Mutations in an antibody Fv against a DUF3144 domain-containing protein

The target is a bacterial DUF3144 domain-containing protein.

Target sequence: MTANQQAETVFDQAAHRVVDLGNEFLDRDATADAWEVASGLLAGAIQFWLYSRQPCDDPFCEACAENSTAERRLKNLMEEARQLAEESDYFESARDVGTGTH

Starting antibody, heavy chain (HC) and light chain (LC), each numbered sequentially: VH: EVQLVESGGGLVKPGGSLKLSCAASGFNFKHFDMSWVRQTPEKRLEWVAMILNNGSKTYYPDSVKGRFTISRDNAKNTLYLQMSSLRSEDTAMYYCARDKGPGYFLYWGQGTLVTVSS VL: DIQMTQSPASQSASLGESVTITCLASQTIRAYLAWYQQKPGKSPQLLIYAASLRADGVPSRFSGSGSGTKFSFKISSLQAEDFVSYYCQQAYKKPLTFGGGTKLEIK

This is the structural model for those sequences.
Amino acid sequence: MTANQQAETVFDQAAHRVVDLGNEFLDRDATADAWEVASGLLAGAIQFWLYSRQPCDDPFCEACAENSTAERRLKNLMEEARQLAEESDYFESARDVGTGTH
Amino acid sequence: EVQLVESGGGLVKPGGSLKLSCAASGFNFKHFDMSWVRQTPEKRLEWVAMILNNGSKTYYPDSVKGRFTISRDNAKNTLYLQMSSLRSEDTAMYYCARDKGPGYFLYWGQGTLVTVSS
Amino acid sequence: DIQMTQSPASQSASLGESVTITCLASQTIRAYLAWYQQKPGKSPQLLIYAASLRADGVPSRFSGSGSGTKFSFKISSLQAEDFVSYYCQQAYKKPLTFGGGTKLEIK
């Protein structure tokens, strides 16, 4: 397995394990609020993502440059979230306002 | 205990129609994507339909698109497959499956047999 | 459509041995691969998902590996109940597709 294949595998497995956790909460309690479960998963993912992008002690580190300020980290987070949302089966719905689909 | 129970299979002539049901219990049905998967007499497994948890999107392979309609009634915890224009190659055991997500089938029913023959 | 080519179609082995089953995808499916076990007269049961993650309750003698286009499924220390059929399935793109299956028979 190449380094690129290993990185792709870790990404895919991590994403699926987050879905597994959401399903566990929904299975555990028939009255579970899916909105609250989903928001909680997002909160945890955001926290870990921001942790992983903390800059090192060298203010001139090129590897850290794109994430060297809170504003840059937020911008990068929002862009990644947008791209992932657009790839989802749940991005569009037949029930969206103004689609004309029923 | 998660349970999926299919019903509605039987013998039907080519060109006929049949509606399958899957009764779900032991989990919060409305939160899970569901699929139908069939197994032919030659033991090949084929995915034939998927519906998102709120019914907003459905997906089909080309082999059944336009002939099969998957639907769900979340108030009754029931999944459906309406089959029309049936062909002999549609003969199979039809399984209801809960999507573990995305596209992995953790829970399966026991199946209902559909035989399409003259 | 993504074609899944599973090999071998049948395999003989003895108790306590190890076997490896292979699935090849016609294009990359990253790590979106599942392995199912099916006993005669029963529905399939998920063993492995996301290429190498075991489903809850699946014994550790079952393992999966691979990514991209080539995947392997290994059963170590074969037990009597393991001599049944196995299928791979890709979950990367619709239509979701299965391999042709492998029947494992006791020698």

All structures and binding effects below are computed predictions, and none is confirmed by experiment.

1. The first mutant combines HC Phe32 to Trp (CDR-H1), HC Lys100 to Arg (CDR-H3) and LC Ser52 to Asn (CDR-L2). In the parent, Phe32 packs against target Asn23 and Leu26, Lys100 forms a salt bridge with target Asp20 and a backbone hydrogen bond to target Asn23, and Ser52 hydrogen-bonds to target Gln13. Together, the mutations likely make a looser binder than the parent, which is retained. Trp32 shifts from Leu26 toward target Asp27, while Arg100 and Asn52 keep the old contacts. LC Arg30 loses its salt bridge with target Glu8, which may contribute to the predicted loss.

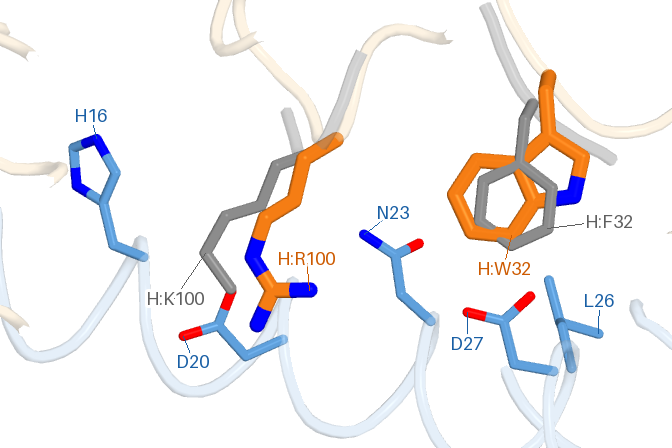
Close-up of HC Lys100 to Arg and HC Phe32 to Trp near target His16, Asp20, Asn23, Leu26 and Asp27, with the old side chains gray, the new ones orange and the target residues blue. These views use one predicted model apiece and draw its polar contacts as dashes; only those that persist from model to model count as bonds in the text.

2. The next mutant carries HC Arg98 to His (CDR-H3), LC Arg30 to Thr (CDR-L1) and LC Leu53 to Glu (CDR-L2). Arg98 forms a salt bridge with target Asp27, Arg30 packs against and pairs with target Glu8 and Asp12, and Leu53 packs against target Gln13 and Arg17. In terms of predicted binding, the combination is a large step backward from the parent, which stays. The model no longer places the antibody reliably, so no new contacts can be read. Weakened charge pairing with the target's acids is a possible cause, but the mutations are not separated.

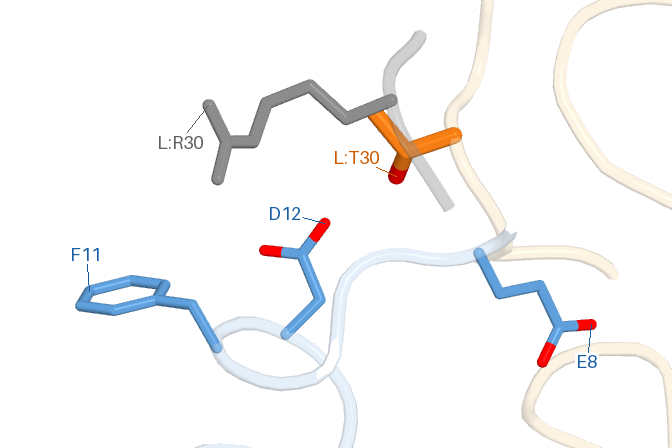
Close-up of LC Arg30 to Thr near target Glu8, Phe11 and Asp12.

3. HC Gly101 to Phe changes a CDR-H3 residue that only grazes target His16 and Val19. Predicted binding to the target after the mutation: unchanged, tentatively, and the parent stays. Phe101 now packs against target Val19, but neighboring HC Lys100 loses its backbone hydrogen bond to target Asn23. The added nonpolar contact may offset that loss.

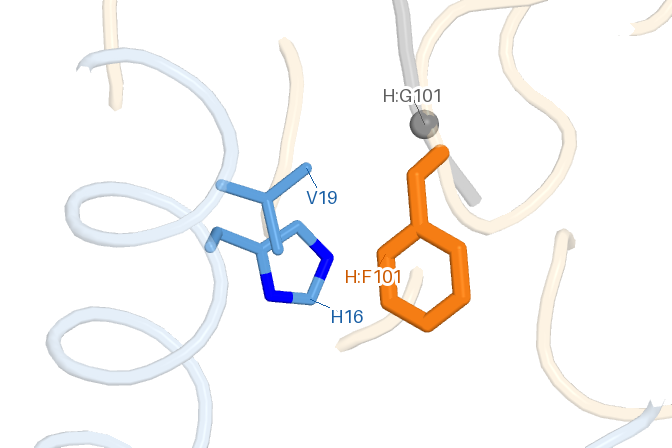
Close-up of HC Gly101 to Phe near target His16 and Val19.

4. HC Asp33 to Trp replaces a small acid in CDR-H1 that hydrogen-bonds to target Tyr90. Summary line: HC Asp33 to Trp and predicted binding to the target. Direction: downward, by a large margin. The parent stays. The mutant has no reliably modelled interface to inspect. Trp is much bulkier and lacks the acid group, so it probably cannot replace the polar contact with Tyr90.

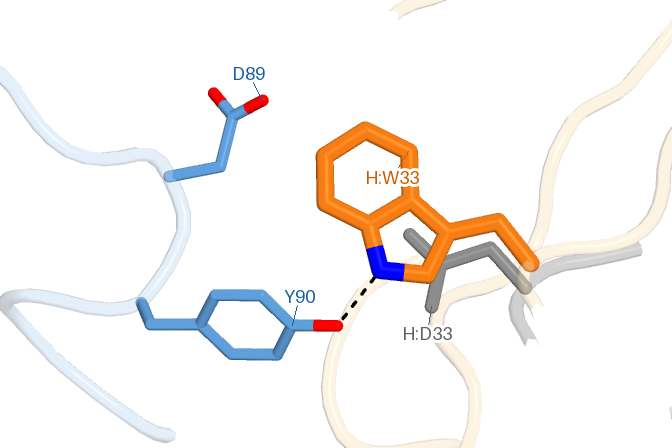
Close-up of HC Asp33 to Trp near target Asp89 and Tyr90.

5. This mutant joins HC Phe27 to His (CDR-H1), HC Gly101 to Ser (CDR-H3) and LC Leu53 to Asn (CDR-L2). Phe27 lies at the edge of the interface near target Asp27, Gly101 has slight contact with target His16 and Val19, and Leu53 packs against target Gln13 and Arg17. Honestly, the triple mutant looks like a large step backward in the predictions, and the parent is kept. The modelled complex is too uncertain to show replacement contacts. Exchanging nonpolar Leu53 for polar Asn may weaken packing, but the trial does not isolate that change.

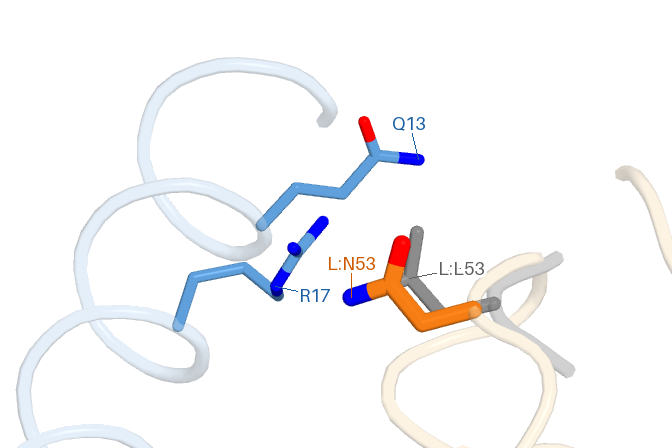
Close-up of LC Leu53 to Asn near target Gln13 and Arg17.

6. LC Arg30 to Asn is tested alone. In CDR-L1 of the parent, Arg30 packs against target Glu8 and Asp12 and forms salt bridges with both. Bottom line on LC Arg30 to Asn: much poorer predicted binding, with the parent unchanged. The antibody loses its dependable placement on the target. Asn is polar but uncharged, so the likely reason is that it cannot replace the salt bridges to these acids.

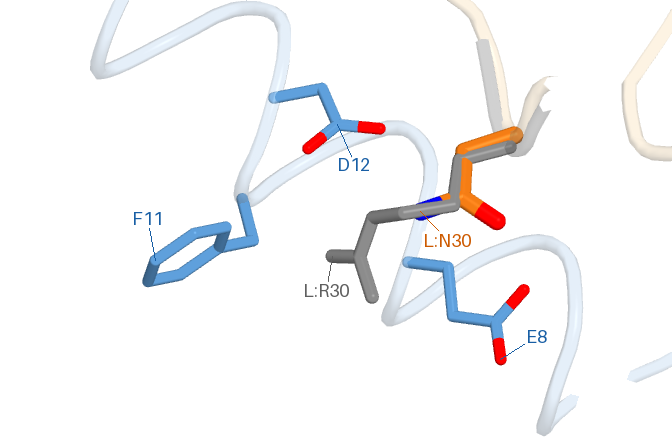
Close-up of LC Arg30 to Asn near target Glu8, Phe11 and Asp12.

7. HC Phe32 to Trp and LC Ser52 to Asn return, now with HC Leu52 to Arg in CDR-H2. Phe32 packs against target Asn23 and Leu26, Ser52 hydrogen-bonds to target Gln13, and Leu52 packs against target Asp89 and Tyr90. The combination likely makes a far looser binder than the parent, which remains in place. No trustworthy set of new contacts emerges. The first trial paired the same Trp and Asn with a different third mutation and kept a readable interface, so the loss of nonpolar Leu52 is a plausible, unproven contributor.

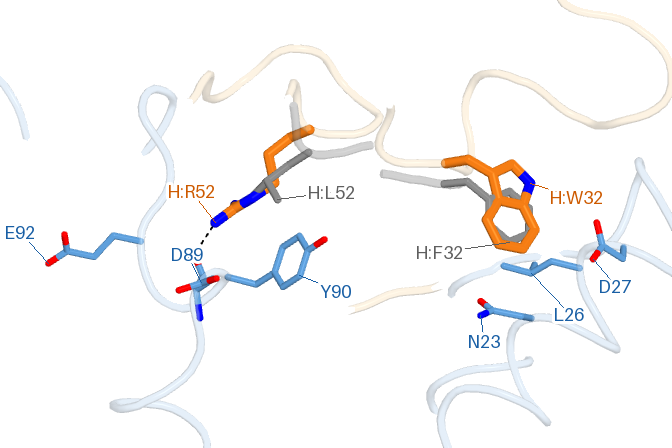
Close-up of HC Phe32 to Trp and HC Leu52 to Arg near target Asn23, Leu26, Asp27, Asp89, Tyr90 and Glu92.

8. Three CDR-H2 mutations are combined: HC Leu52 to Thr, HC Asn54 to Arg and HC Ser56 to Arg. Leu52 packs against target Asp89 and Tyr90, the backbone of Asn54 hydrogen-bonds to target Arg95, and Ser56 lies close to target Ser93 and Ala94 with little contact. In terms of predicted binding, the mutant is a large step backward from the parent, which is kept. Its interface cannot be modelled with confidence. New positive charge near target Arg95 may be repulsive, though the smaller, more polar Thr52 could also matter.

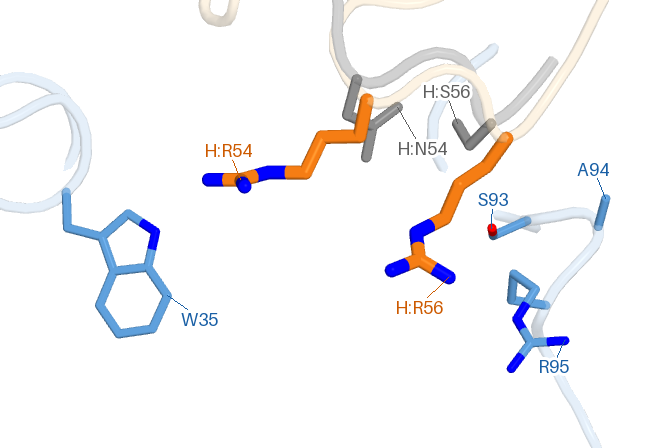
Close-up of HC Ser56 to Arg and HC Asn54 to Arg near target Trp35, Ser93, Ala94 and Arg95.

9. LC Tyr49 to Pro alters a framework residue that hydrogen-bonds to and packs against target Asp20. Predicted binding to the target after the mutation: unchanged, tentatively. The parent is not replaced. Pro49 gives up the Asp20 contacts and packs against target His16 instead, a nonpolar contact that may compensate.

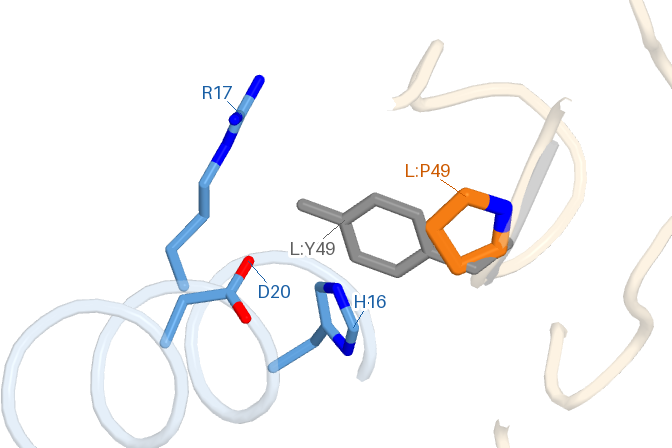
Close-up of LC Tyr49 to Pro near target His16, Arg17 and Asp20.

10. HC Phe32 to Trp now appears by itself. The CDR-H1 Phe packs against target Asn23 and Leu26. Summary line: HC Phe32 to Trp and predicted binding to the target. Direction: none. The parent stays. Trp32 keeps contact with Asn23 and exchanges Leu26 for target Asp27. Both side chains are large and aromatic, which probably explains the tolerance. This mutation alone therefore does not account for the losses in the earlier combinations.

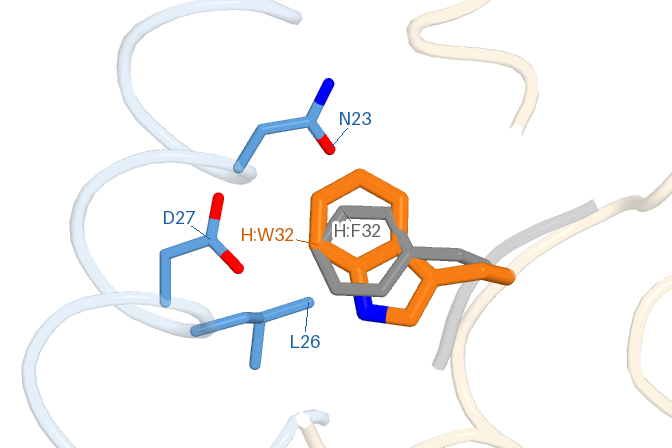
Close-up of HC Phe32 to Trp near target Asn23, Leu26 and Asp27.

11. This mutant brings together HC Leu52 to Val (CDR-H2), HC Pro102 to Ala (CDR-H3) and LC Tyr49 to Gly (framework). Leu52 packs against target Asp89 and Tyr90, Pro102 against target His16, and Tyr49 both packs against and hydrogen-bonds to target Asp20. Honestly, the triple mutant looks like a large step backward in the predictions, and the parent is retained. The predicted complex loses its definition. All three replacements are smaller, so lost packing is a reasonable inference, but no single mutation can be blamed.

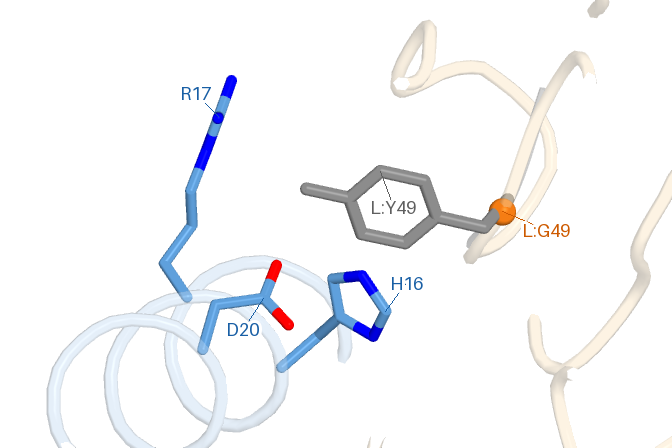
Close-up of LC Tyr49 to Gly near target His16, Arg17 and Asp20.

12. HC Asn28 to Ser (CDR-H1) is combined with LC Ile29 to Val (CDR-L1) and LC Ala55 to Met (CDR-L2). Asn28 packs against target Ala30 and hydrogen-bonds to its backbone, while Ile29 and Ala55 make no lasting target contact. Bottom line on the combination: improved predicted binding. All three mutations are carried into the new parent. Ser28 has only slight contact with target Leu26 and Ala30, and Val29 and Met55 remain away from the target. The contacts do not explain the gain, nor show which mutation supplies it.

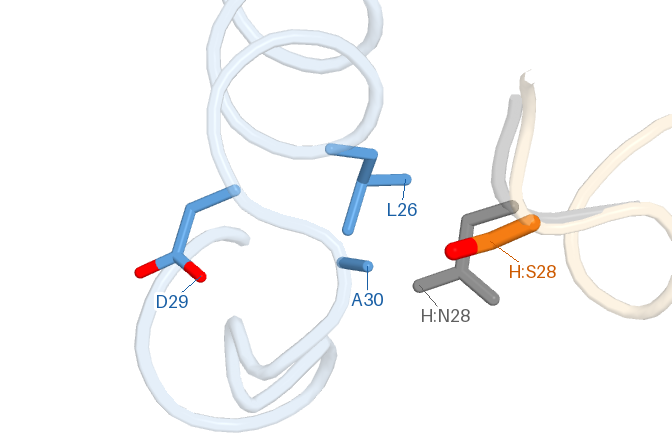
Close-up of HC Asn28 to Ser near target Leu26, Asp29 and Ala30.

13. HC Pro102 to Phe enlarges a CDR-H3 residue that packs against target His16. The mutation likely makes the antibody a tighter binder than the parent, and Phe102 is carried forward in a new parent. The new side chain reaches target Ala15 and Val19 while still packing against His16. Its larger aromatic surface probably suits this mostly nonpolar patch.

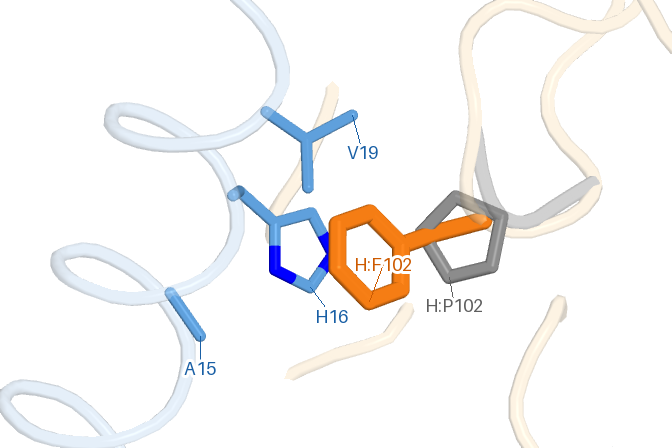
Close-up of HC Pro102 to Phe near target Ala15, His16 and Val19.

14. HC Ser56 to Trp places a large aromatic residue in CDR-H2, where Ser56 packs against target Ser93. In terms of predicted binding, the mutation is neither a gain nor a loss relative to the parent, which stays. Trp56 also packs against target Ala94, and HC Asn53 gains a hydrogen bond to target Tyr90. However, HC Asn54 loses its backbone hydrogen bond to target Arg95, so the gains and the loss may balance.

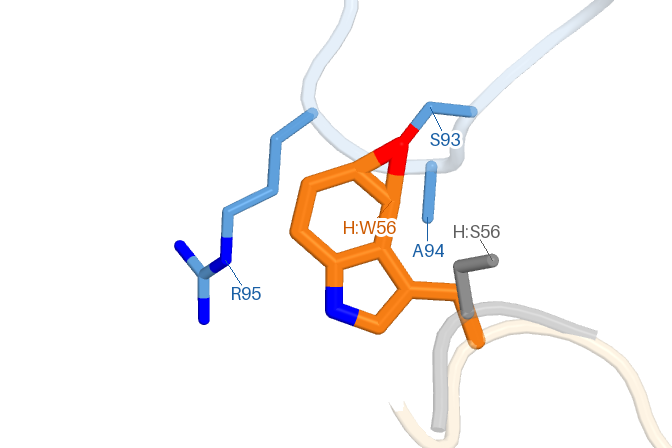
Close-up of HC Ser56 to Trp near target Ser93, Ala94 and Arg95.

15. HC Arg98 to Phe removes a CDR-H3 side chain that forms a salt bridge with target Asp27. Predicted binding to the target after the mutation: reduced, tentatively. The parent stays. Phe98 finds no lasting target contact, and LC Tyr49 no longer packs against target His16. An uncharged Phe cannot pair with Asp27, which is the likely reason for the loss.

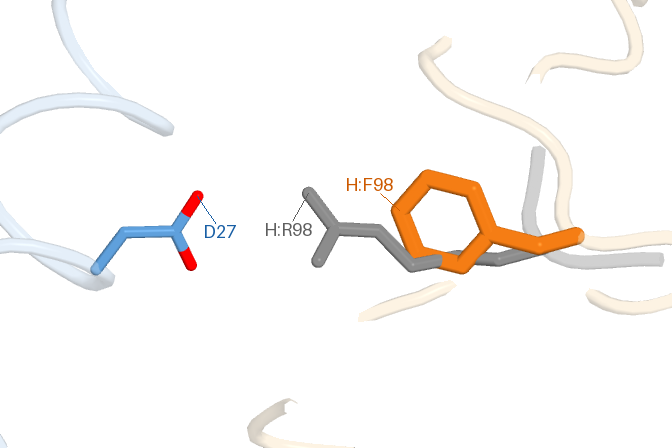
Close-up of HC Arg98 to Phe near target Asp27.

16. The mutations are HC Ser56 to Asn and HC Tyr59 to Asn, both in CDR-H2, and LC Ala50 to Leu in CDR-L2. Ser56 packs against target Ser93, Tyr59 packs against and hydrogen-bonds to target Asp89, and Ala50 packs against target His16 and makes a backbone hydrogen bond to target Gln13. Summary line: the triple mutant and predicted binding to the target. Direction: downward, by a large margin. The parent stays. Asn56 gains polar contacts with target Ser93 and Arg95, and Leu50 packs more widely, against target Asp12, Gln13 and His16. Yet Asn59 loses Asp89, Leu50 loses its backbone hydrogen bond, and contacts from HC Asn54, LC Arg30 and LC Ala31 also disappear. The added contacts apparently do not repay these losses, whose individual weights are unknown.

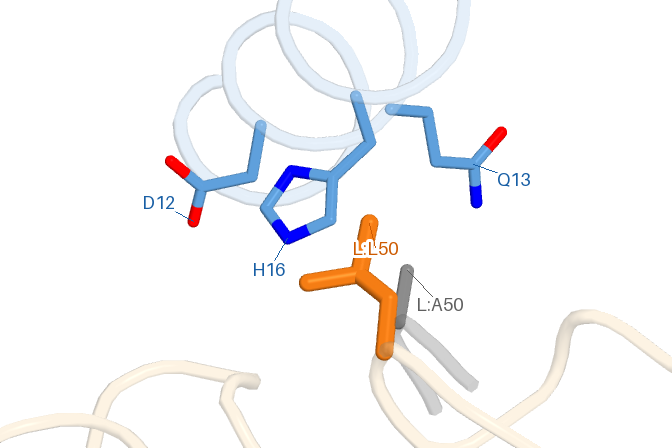
Close-up of LC Ala50 to Leu near target Asp12, Gln13 and His16.

17. HC His31 to Asp (CDR-H1), HC Asn54 to Ala (CDR-H2) and HC Tyr104 to His (CDR-H3) are made together. His31 packs against target Leu26, the backbone of Asn54 hydrogen-bonds to target Arg95, and Tyr104 packs against and hydrogen-bonds to target His16. Honestly, the triple mutant looks like a wash in the predictions, and the parent remains. Asp31 and Ala54 keep the earlier contacts, as expected at position 54, where the backbone makes the bond. His104 retains only a slight touch on His16, and HC Asn53 and Ser56 lose packing. The contacts do not explain why binding is predicted to hold.

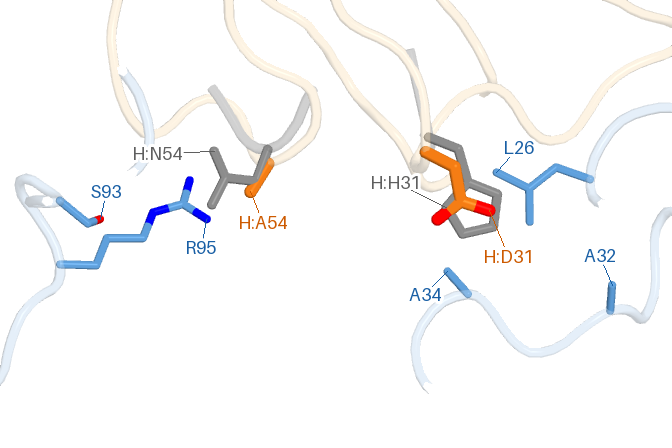
Close-up of HC His31 to Asp and HC Asn54 to Ala near target Leu26, Ala32, Ala34, Ser93 and Arg95.

The best design overall is the parent from trial 13, with HC Asn28 to Ser, HC Pro102 to Phe, LC Ile29 to Val and LC Ala55 to Met. Its predicted binding is much better than that of the starting antibody.

Final antibody: VH: EVQLVESGGGLVKPGGSLKLSCAASGFSFKHFDMSWVRQTPEKRLEWVAMILNNGSKTYYPDSVKGRFTISRDNAKNTLYLQMSSLRSEDTAMYYCARDKGFGYFLYWGQGTLVTVSS VL: DIQMTQSPASQSASLGESVTITCLASQTVRAYLAWYQQKPGKSPQLLIYAASLRMDGVPSRFSGSGSGTKFSFKISSLQAEDFVSYYCQQAYKKPLTFGGGTKLEIK

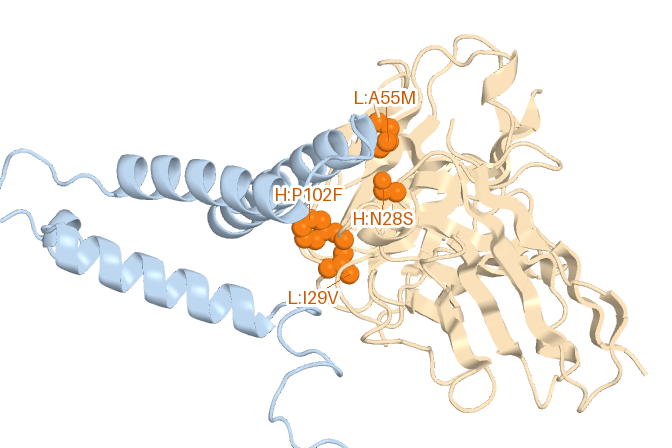
The whole final complex, with the target pale blue, the antibody pale orange and the side chains that differ from the start shown as orange spheres.

Overall, the predictions favor a binder that matches the target's acids with positive charge. LC Arg30 is the clearest case: it faces target Glu8 and Asp12, and uncharged Asn alone is predicted to be very damaging. HC Arg98 should also stay basic to pair with target Asp27. HC Lys100 pairs with target Asp20, and Arg preserves that contact, although its effect on binding is not isolated.

At HC 102, a large aromatic side chain is favored against target Ala15, His16 and Val19. HC 32 accepts either Phe or Trp. HC Asp33 is best kept as a small acid near target Tyr90, since bulky Trp is strongly disfavored.

Other positions call for caution. HC Leu52 and LC Leu53 make nonpolar contacts, and every mutant that changes either one is predicted to be much worse, but always alongside other mutations. HC Tyr59, which contacts target Asp89, carries the same doubt. HC 56 and HC 101 tolerate a large aromatic residue without gaining from it, and LC 49 tolerates Pro. The benefit of HC Ser28, LC Val29 and LC Met55 belongs to the group until each is tested alone.